# Nanobody swaps against a Roseobacteraceae DUF2141 protein

A phenylalanine on an acidic loop marks the site considered here, on a DUF2141 domain-containing protein from Roseobacteraceae. The binder is a nanobody. All structures and effects on binding are a model's predictions, plausible but unmeasured.

Target, possibly one domain of the protein: MNKLFALTLFGAVLPLGALAEGVTLTVEGLRNDRGEVLVAVFDQAEAFDRLDFDKVVDFAEIPAHMGQVVHQFRALTSGPYAIFLFHDENSDQDLNFEGTTLLEGLGASGAANSGDDPDFSAASFPSGPVRIKVHYEE

Starting nanobody: EVQLVESGGGLVQPGGSLRLSCAASDYISGRYALGWYRQAPGKGREFVAAIFYGDSTNYADSVKGRFTISRDNSKNTVYLQMNSLRAEDTAVYYCAAINILNPNAAYWGQGTQVTVSS

Predicted starting complex, target first:
């Protein structure tokens, strides 16, 4: 293989392939630095629509930081995906309620406003970047 | 459309026990917190107990240690075991399924009467 051909293969393939792989999640709207953001990734419509956490394709615990955090799921190269997440401020790995009032912030892909409840079709995105805003109840 | 039907209410003496059941007409997804509320005569509806995915539970202070919420997903049914009943527990008990992402999207049962009287 000559020198010119080898150079072209290295330059064209490696940079583009590396930039195209995985999901890069940006979680926005975090209100403090306490605890973690717990992230559940789904690639099956039925599992997402039911929030069946036994059937996630990937999961992450991300240390919380006021404002935003970023996490990369390098293995998630196929898509489509949907994400549910919450801000576990007390690190109990559970959603906390007081009556009907949710005590923790929630987010989902496709949920731009508080109270949005997208199904998988509305929530799904291809591999690559995704931004999810956390919404807190009063 | 999901319908919730409560059963197991009745008249019981103080110190007695009842078990309430709430049968759903269809599958209730993990998107819903399942719970019990009650309304005594002349009072507003108040929270009693809730259960959600992973079987995490939450109770009103007035019932902690006496009431136990549970569910059987194979039967689409939520239970409330009520022990050490008191006159103050007299109320209509309602089953609810409340959407975690949108609390305004809820299903409510018709209610079952519980009367604790000598």
């Amino acid at each position: 293989m000559n020198k010119l051909f080898a150079l072209t293969l290295f330059g064209a393939v490696l940079p583009l392939g590396a930039l195209a792989e995985g999901v890069t999640l940006t979680v926005e709207g975090l209100r403090n630095d306490r605890g973690e953001v717990l992230v559940a990734v789904f690639d099956q419509a039925e599992a997402f629509d039911r929030l069946d956490f036994d059937k996630v394709v990937d999961f992450a615990e991300i240390p919380a930081h006021m404002g935003q955090v970023v996490h990369q799921f390098r293995a998630l190269t196929s898509g489509p995906y949907a994400i549910f997440l919450f801000h576990d401020e007390n690190s109990d790995q559970d959603l906390n309620f007081e009556g009907t009032t949710l005590l923790e912030g929630l987010g989902a892909s496709g949920a731009a406003n508080s109270g949005d409840d997208p199904d998988f079709s509305a929530a799904s995105f291809p591999s690559g970047p995704v931004r999810i805003k956390v919404h807190y109840e009063e | 459309e999901v319908q919730l039907v409560e059963s197991g209410g009745g008249l019981v003496q103080p110190g007695g026990s009842l078990r309430l059941s709430c049968a759903a007409s269809d599958y209730i997804s993990g998107r819903y917190a399942l719970g019990w509320y009650r309304q005594a005569p002349g009072k507003g509806r108040e929270f009693v107990a809730a259960i959600f995915y992973g079987d995490s539970t939450n109770y009103a202070d007035s019932v902690k240690g006496r009431f136990t919420i549970s569910r059987d997903n194979s039967k689409n049914t939520v239970y409330l075991q009520m022990n050490s009943l008191r006159a103050e527990d007299t109320a209509v008990y309602y089953c609810a399924a409340i959407n975690i992402l949108n609390p305004n999207a809820a299903y409510w049962g018709q209610g079952t009467q519980v009367t604790v009287s000598s």

Numbering is sequential along each chain, not by an antibody scheme. All swaps are in the binder, and target residues are always identified as such.

## p.Phe52Asp

Phe52 in CDR2 rests against target Leu95 and Phe97. With aspartate there, predicted binding is about the same, and the starting design stays. Asp52 still meets target Phe97 but brings a like charge near target Asp94. New hydrogen bonds from Tyr37 and Asn58 may offset that cost.

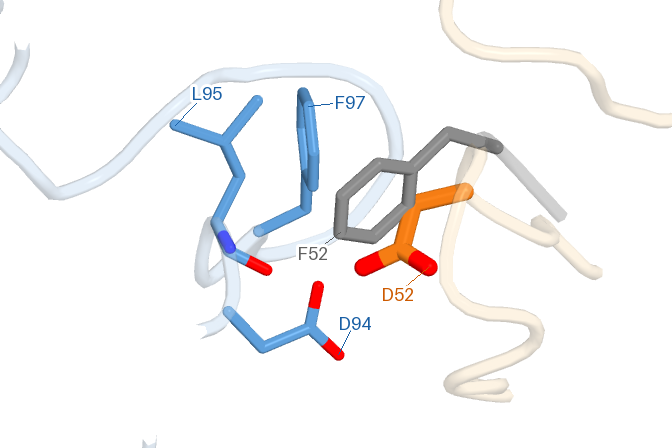
p.Phe52Asp, old side chain gray and new orange, with target Asp94, Leu95 and Phe97 in blue. Only one of the repeated predictions is pictured each time, with dashes for its possible hydrogen bonds; only those that persist from model to model count as bonds in the text.

## p.Ser29Ala and p.Asn102Gly

Ser29 in CDR1 touches target Arg50, and Asn102 in CDR3 touches target Gly115. Trimming both gives a large predicted loss, and the pair is dropped. The candidate cannot be placed reliably on the target, so contacts offer no explanation.

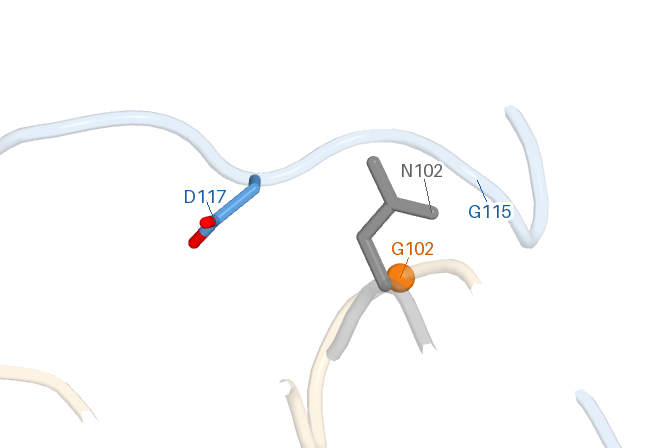
p.Asn102Gly beside target Gly115 and Asp117.

## p.Ser56Asn and p.Leu101Met

Ser56 in CDR2 hydrogen-bonds to target Asp94, while Leu101 in CDR3 lies against target Phe84, Leu106 and Asp117. The pair is predicted to strengthen binding and is carried forward. Asn56 keeps the bond and adds one to the backbone of target Leu95, and Met101 retains leucine's partners. Tyr37 and Asn58 also gain hydrogen bonds. Either the amide's reach or methionine's flexibility could be responsible.

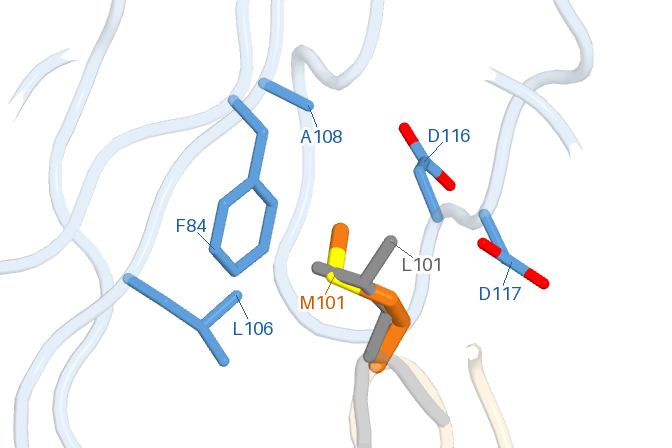
p.Leu101Met among target Phe84, Leu106 and Asp117.

## p.Asn99Gly and p.Ile100Ser

In CDR3, Asn99 hydrogen-bonds to target Asp117 and Ile100 contacts target Phe97. This candidate is a poorer predicted binder than the best design so far and is set aside. Gly99 has no stable partner, Ser100 only grazes target Leu106, and Tyr53 and Asn56 lose hydrogen bonds. The smaller side chains probably give up both polar and nonpolar support.

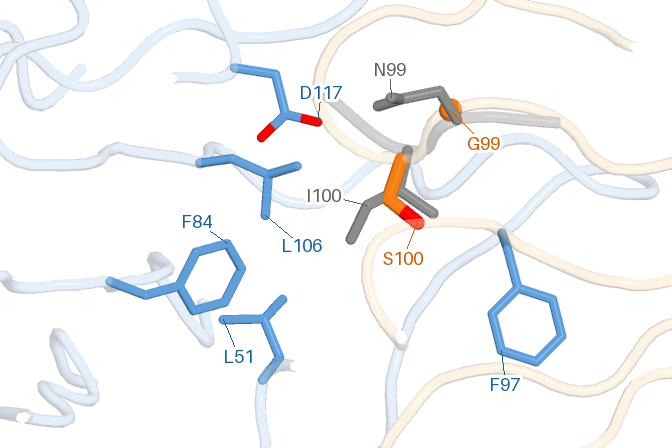
p.Asn99Gly and p.Ile100Ser with target Phe97, Leu106 and Asp117.

## p.Ala50Gln and p.Tyr53His

In CDR2, Ala50 brushes target Gly99 and Thr100, and Tyr53 hydrogen-bonds to the target's Asp52 and Phe53 backbone. The predicted effect is neutral, so neither swap is kept. Gln50 reaches target Phe97 and His53 bonds to the backbone of target Leu51, perhaps balancing lost contacts with target Asp52 and Thr100.

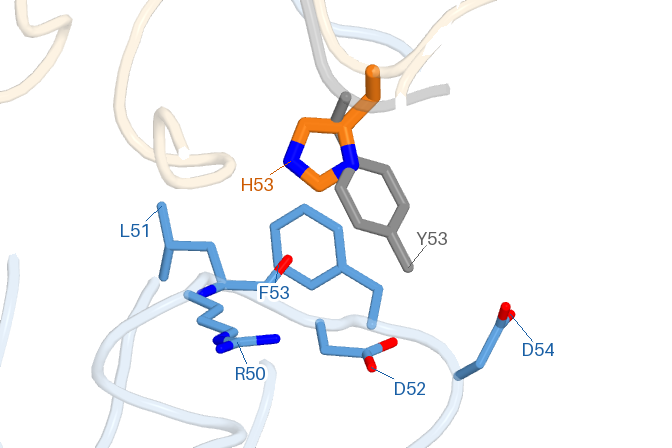
p.Tyr53His beside target Leu51, Asp52 and Phe53.

## p.Ser29Thr and p.Asn99His

Ser29 now only skims target Asp49, while Asn99 bonds to target Asp117. The swaps are computed to be strongly unfavorable and are discarded. Thr29 remains peripheral, His99 meets the aspartate without a hydrogen bond, and Tyr53 loses bonds too. A poorly fitting ring at 99 is a plausible cause, though it is not tested alone.

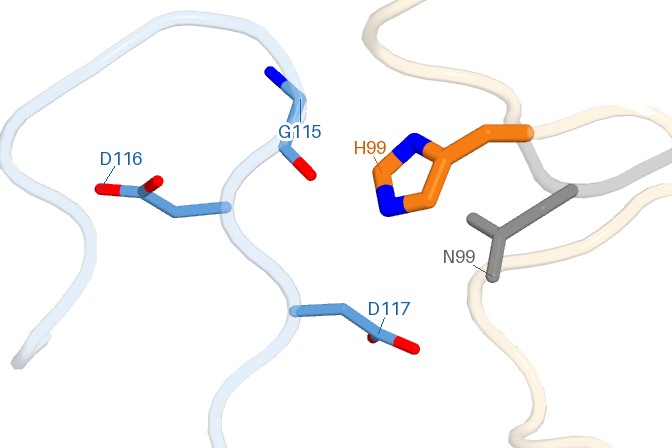
p.Asn99His near target Gly115, Asp116 and Asp117.

## p.Arg31Gly and p.Asn99Gln

Arg31 in CDR1 hydrogen-bonds to the target backbone at Phe48 and Pro118 and forms a salt bridge with target Asp117, also Asn99's partner. The predicted loss is large, and the best design so far stands. No reliable binding arrangement emerges. Removing the positive charge while lengthening the amide may leave that aspartate poorly paired.

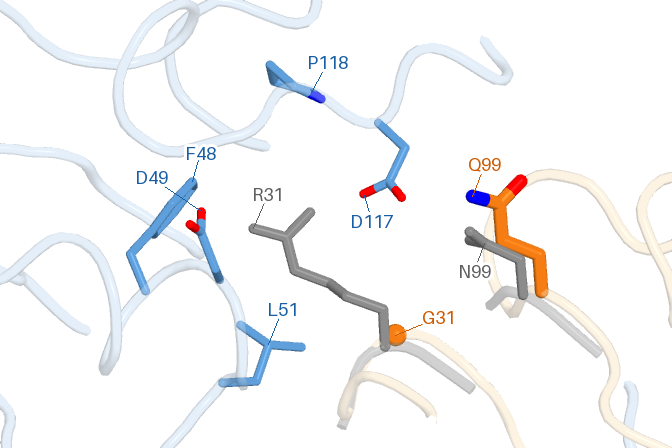
p.Arg31Gly and p.Asn99Gln, laid onto the earlier design's pose, with target Phe48, Asp117 and Pro118.

## p.Ala33Val

Ala33 in CDR1 sits against target Thr100. Valine brings a predicted gain and joins the best design so far. It keeps that contact and also reaches target Phe97, so its extra methyl groups probably fill space beside the ring.

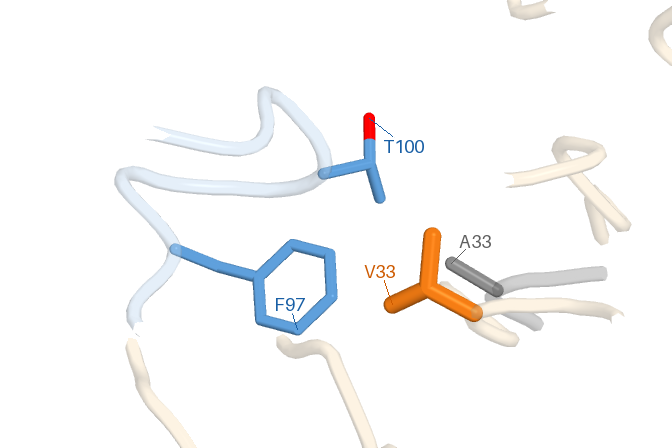
p.Ala33Val with target Phe97 and Thr100.

## p.Gly54Pro and p.Ile98Val

Gly54 in CDR2 has no lasting target contact, and Ile98 in CDR3 leans on target Thr100. The pair is predicted to weaken binding and is left behind. Pro54 grazes target Asp94, Val98 keeps its partner, and Asn58 loses packing against target Gly99. Proline may strain the loop, or valine may pack less fully.

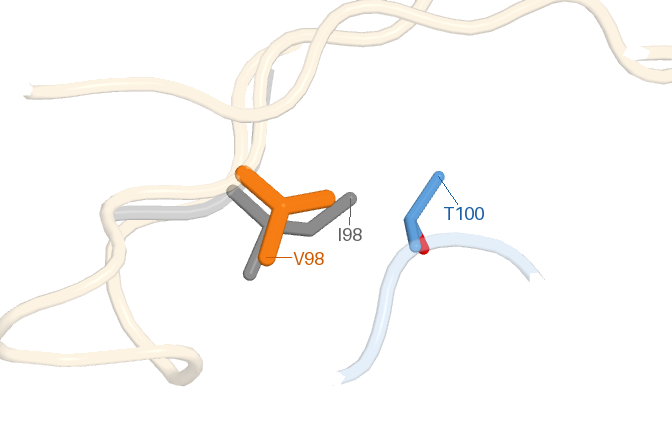
p.Ile98Val beside target Thr100.

## p.Gly35Asp and p.Phe52Leu

Gly35 in CDR1 lightly touches target Thr100, and Phe52 covers target Leu95 and Phe97. The predicted effect is strongly negative, and neither swap stays. Leu52 keeps both partners, but Asp35 now presses on target Thr100 and Val33 loses that contact. Tyr53 and Asn56 also lose hydrogen bonds. Crowding a charge into the interface may be costly.

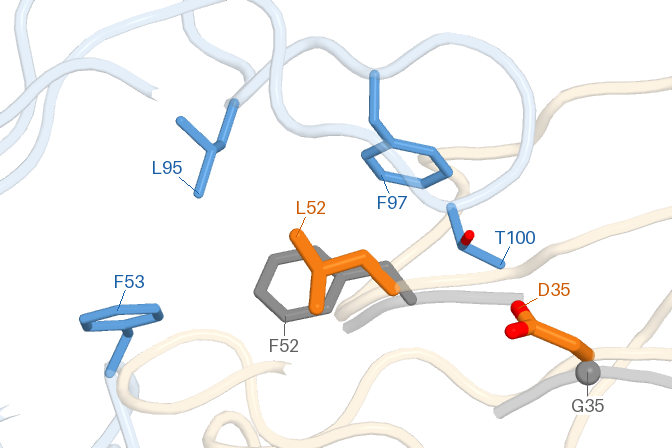
p.Gly35Asp and p.Phe52Leu with target Leu95, Phe97 and Thr100.

## p.Phe52Tyr and p.Asn104Asp

Phe52 contacts target Leu95 and Phe97, whereas Asn104 in CDR3 has no consistent partner. The result is a predicted loss, so the pair is dropped. Tyr52 keeps only target Phe97, and Asp104 remains unengaged. Shifted CDR2 contacts or added negative charge near an acidic site could contribute.

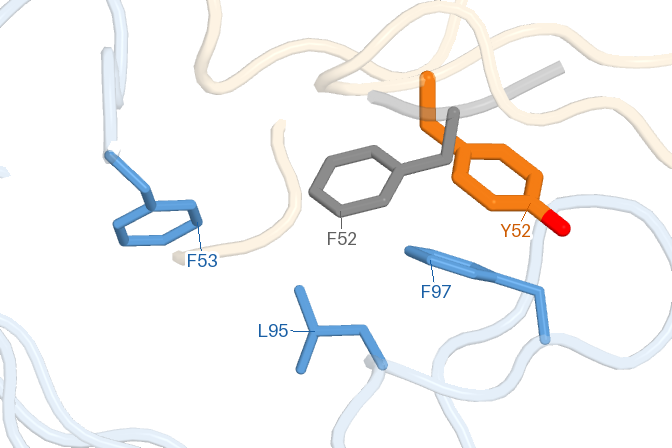
p.Phe52Tyr near target Phe53, Leu95 and Phe97.

## p.Val33Thr and p.Phe52Ile

Val33 and Phe52 share target Phe97 and also touch target Thr100 and Leu95, respectively. This candidate is a far poorer predicted binder and goes no further. Thr33 loses target Phe97, and Ile52 loses target Leu95. Together, a polar hydroxyl and a shorter, branched side chain probably loosen the nonpolar cluster.

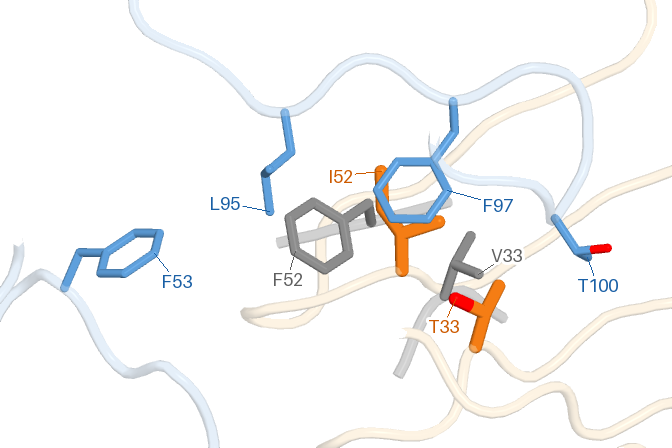
p.Val33Thr and p.Phe52Ile with target Leu95, Phe97 and Thr100.

## p.Phe52Tyr and p.Asn56Ser

Phe52 lies on target Leu95 and Phe97, and Asn56 bonds to the target's Asp94 and Leu95 backbone. The combination is computed to be unfavorable and is not kept. Tyr52 trades target Leu95 for a backbone bond to target Gly99, which Asn58 loses. Ser56 scarcely reaches target Asp94, suggesting that the amide's bonds are missed.

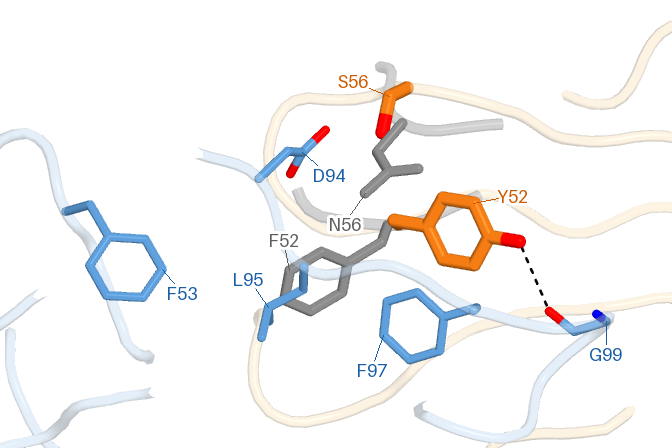
p.Phe52Tyr and p.Asn56Ser with target Asp94, Leu95, Phe97 and Gly99.

## p.Phe52Met and p.Asn56Ile

Again, Phe52 supplies packing against target Leu95 and Phe97, and Asn56 supplies hydrogen bonds to the same loop. These swaps are predicted to weaken binding and are set aside. Met52 keeps both partners, while Ile56 touches target Asp94 and Phe97 without bonding. A nonpolar side chain probably suits the aspartate poorly.

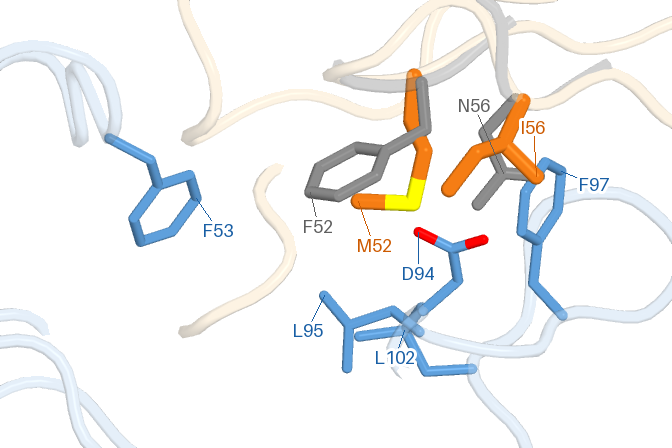
p.Phe52Met and p.Asn56Ile with target Asp94, Leu95 and Phe97.

## p.Leu34Ile and p.Phe52Tyr

Leu34 in CDR1 makes no stable target contact, and Phe52 meets target Leu95 and Phe97. The predicted effect is positive, and both swaps are carried forward. Ile34 remains unengaged and Tyr52 keeps both partners, so the contacts do not explain the gain. Since tyrosine loses target Leu95 in its earlier pairings, Ile34 may help position it indirectly.

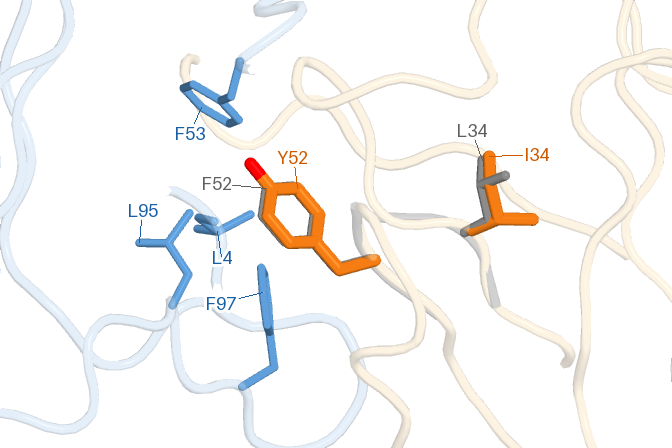
p.Leu34Ile and p.Phe52Tyr with target Phe53, Leu95 and Phe97.

## p.Asn104Asp

Asn104 still has no regular target partner. Swapping it alone leaves predicted binding essentially unchanged, and asparagine stays. Asp104 also finds no partner, which probably explains why it is tolerated in this background.

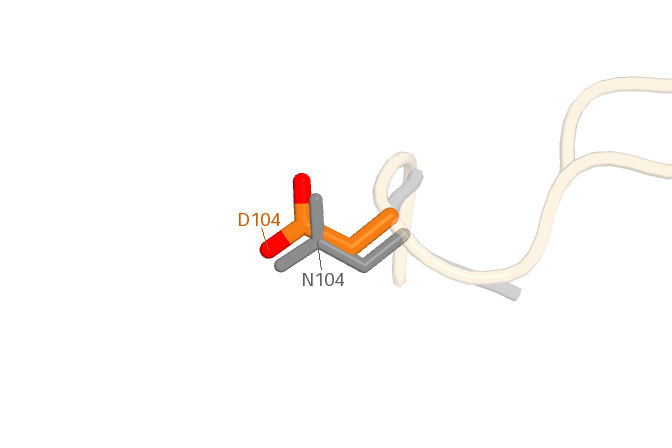
p.Asn104Asp, with no target residue close enough to draw.

## The design with p.Ala33Val, p.Leu34Ile, p.Phe52Tyr, p.Ser56Asn and p.Leu101Met

The best design overall has a confidently modelled interface and is a far better predicted binder than the starting nanobody.

Final sequence: EVQLVESGGGLVQPGGSLRLSCAASDYISGRYVIGWYRQAPGKGREFVAAIYYGDNTNYADSVKGRFTISRDNSKNTVYLQMNSLRAEDTAVYYCAAINIMNPNAAYWGQGTQVTVSS

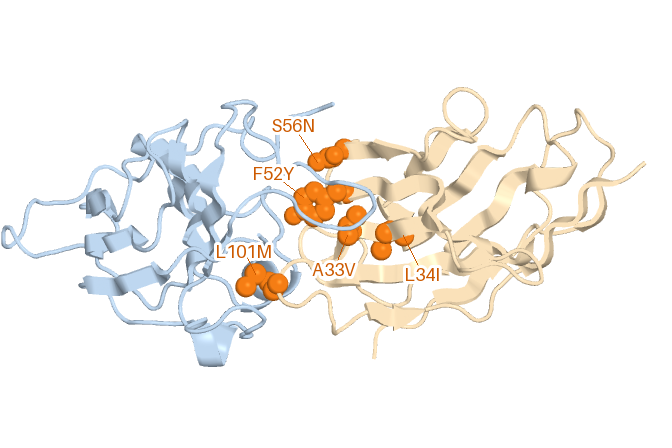
The final complex, target pale blue and binder pale orange, with side chains that differ from the start as orange spheres.

Around target Leu95, Phe97 and Thr100, the predictions favor nonpolar packing. Val33 is the only gain isolated by a single swap. Tyrosine at 52 is favored only alongside Ile34, and aspartate's neutral showing in the starting design cautions against calling a ring essential there. Ile100 and Met101 provide bulky nonpolar cover for target strand residues Phe84 and Leu106.

At the acidic loops, the predictions favor hydrogen-bond donors: Asn56 for target Asp94, Tyr53 for target Asp52 and Asp54, and Asn99 with positively charged Arg31 for target Asp117.

They disfavor stripping side chains from 31, 99, 100 or 102, enlarging 99, replacing the amide at 56, and introducing threonine at 33, aspartate at 35 or proline at 54. Each warning comes from paired swaps, so the individual costs remain uncertain.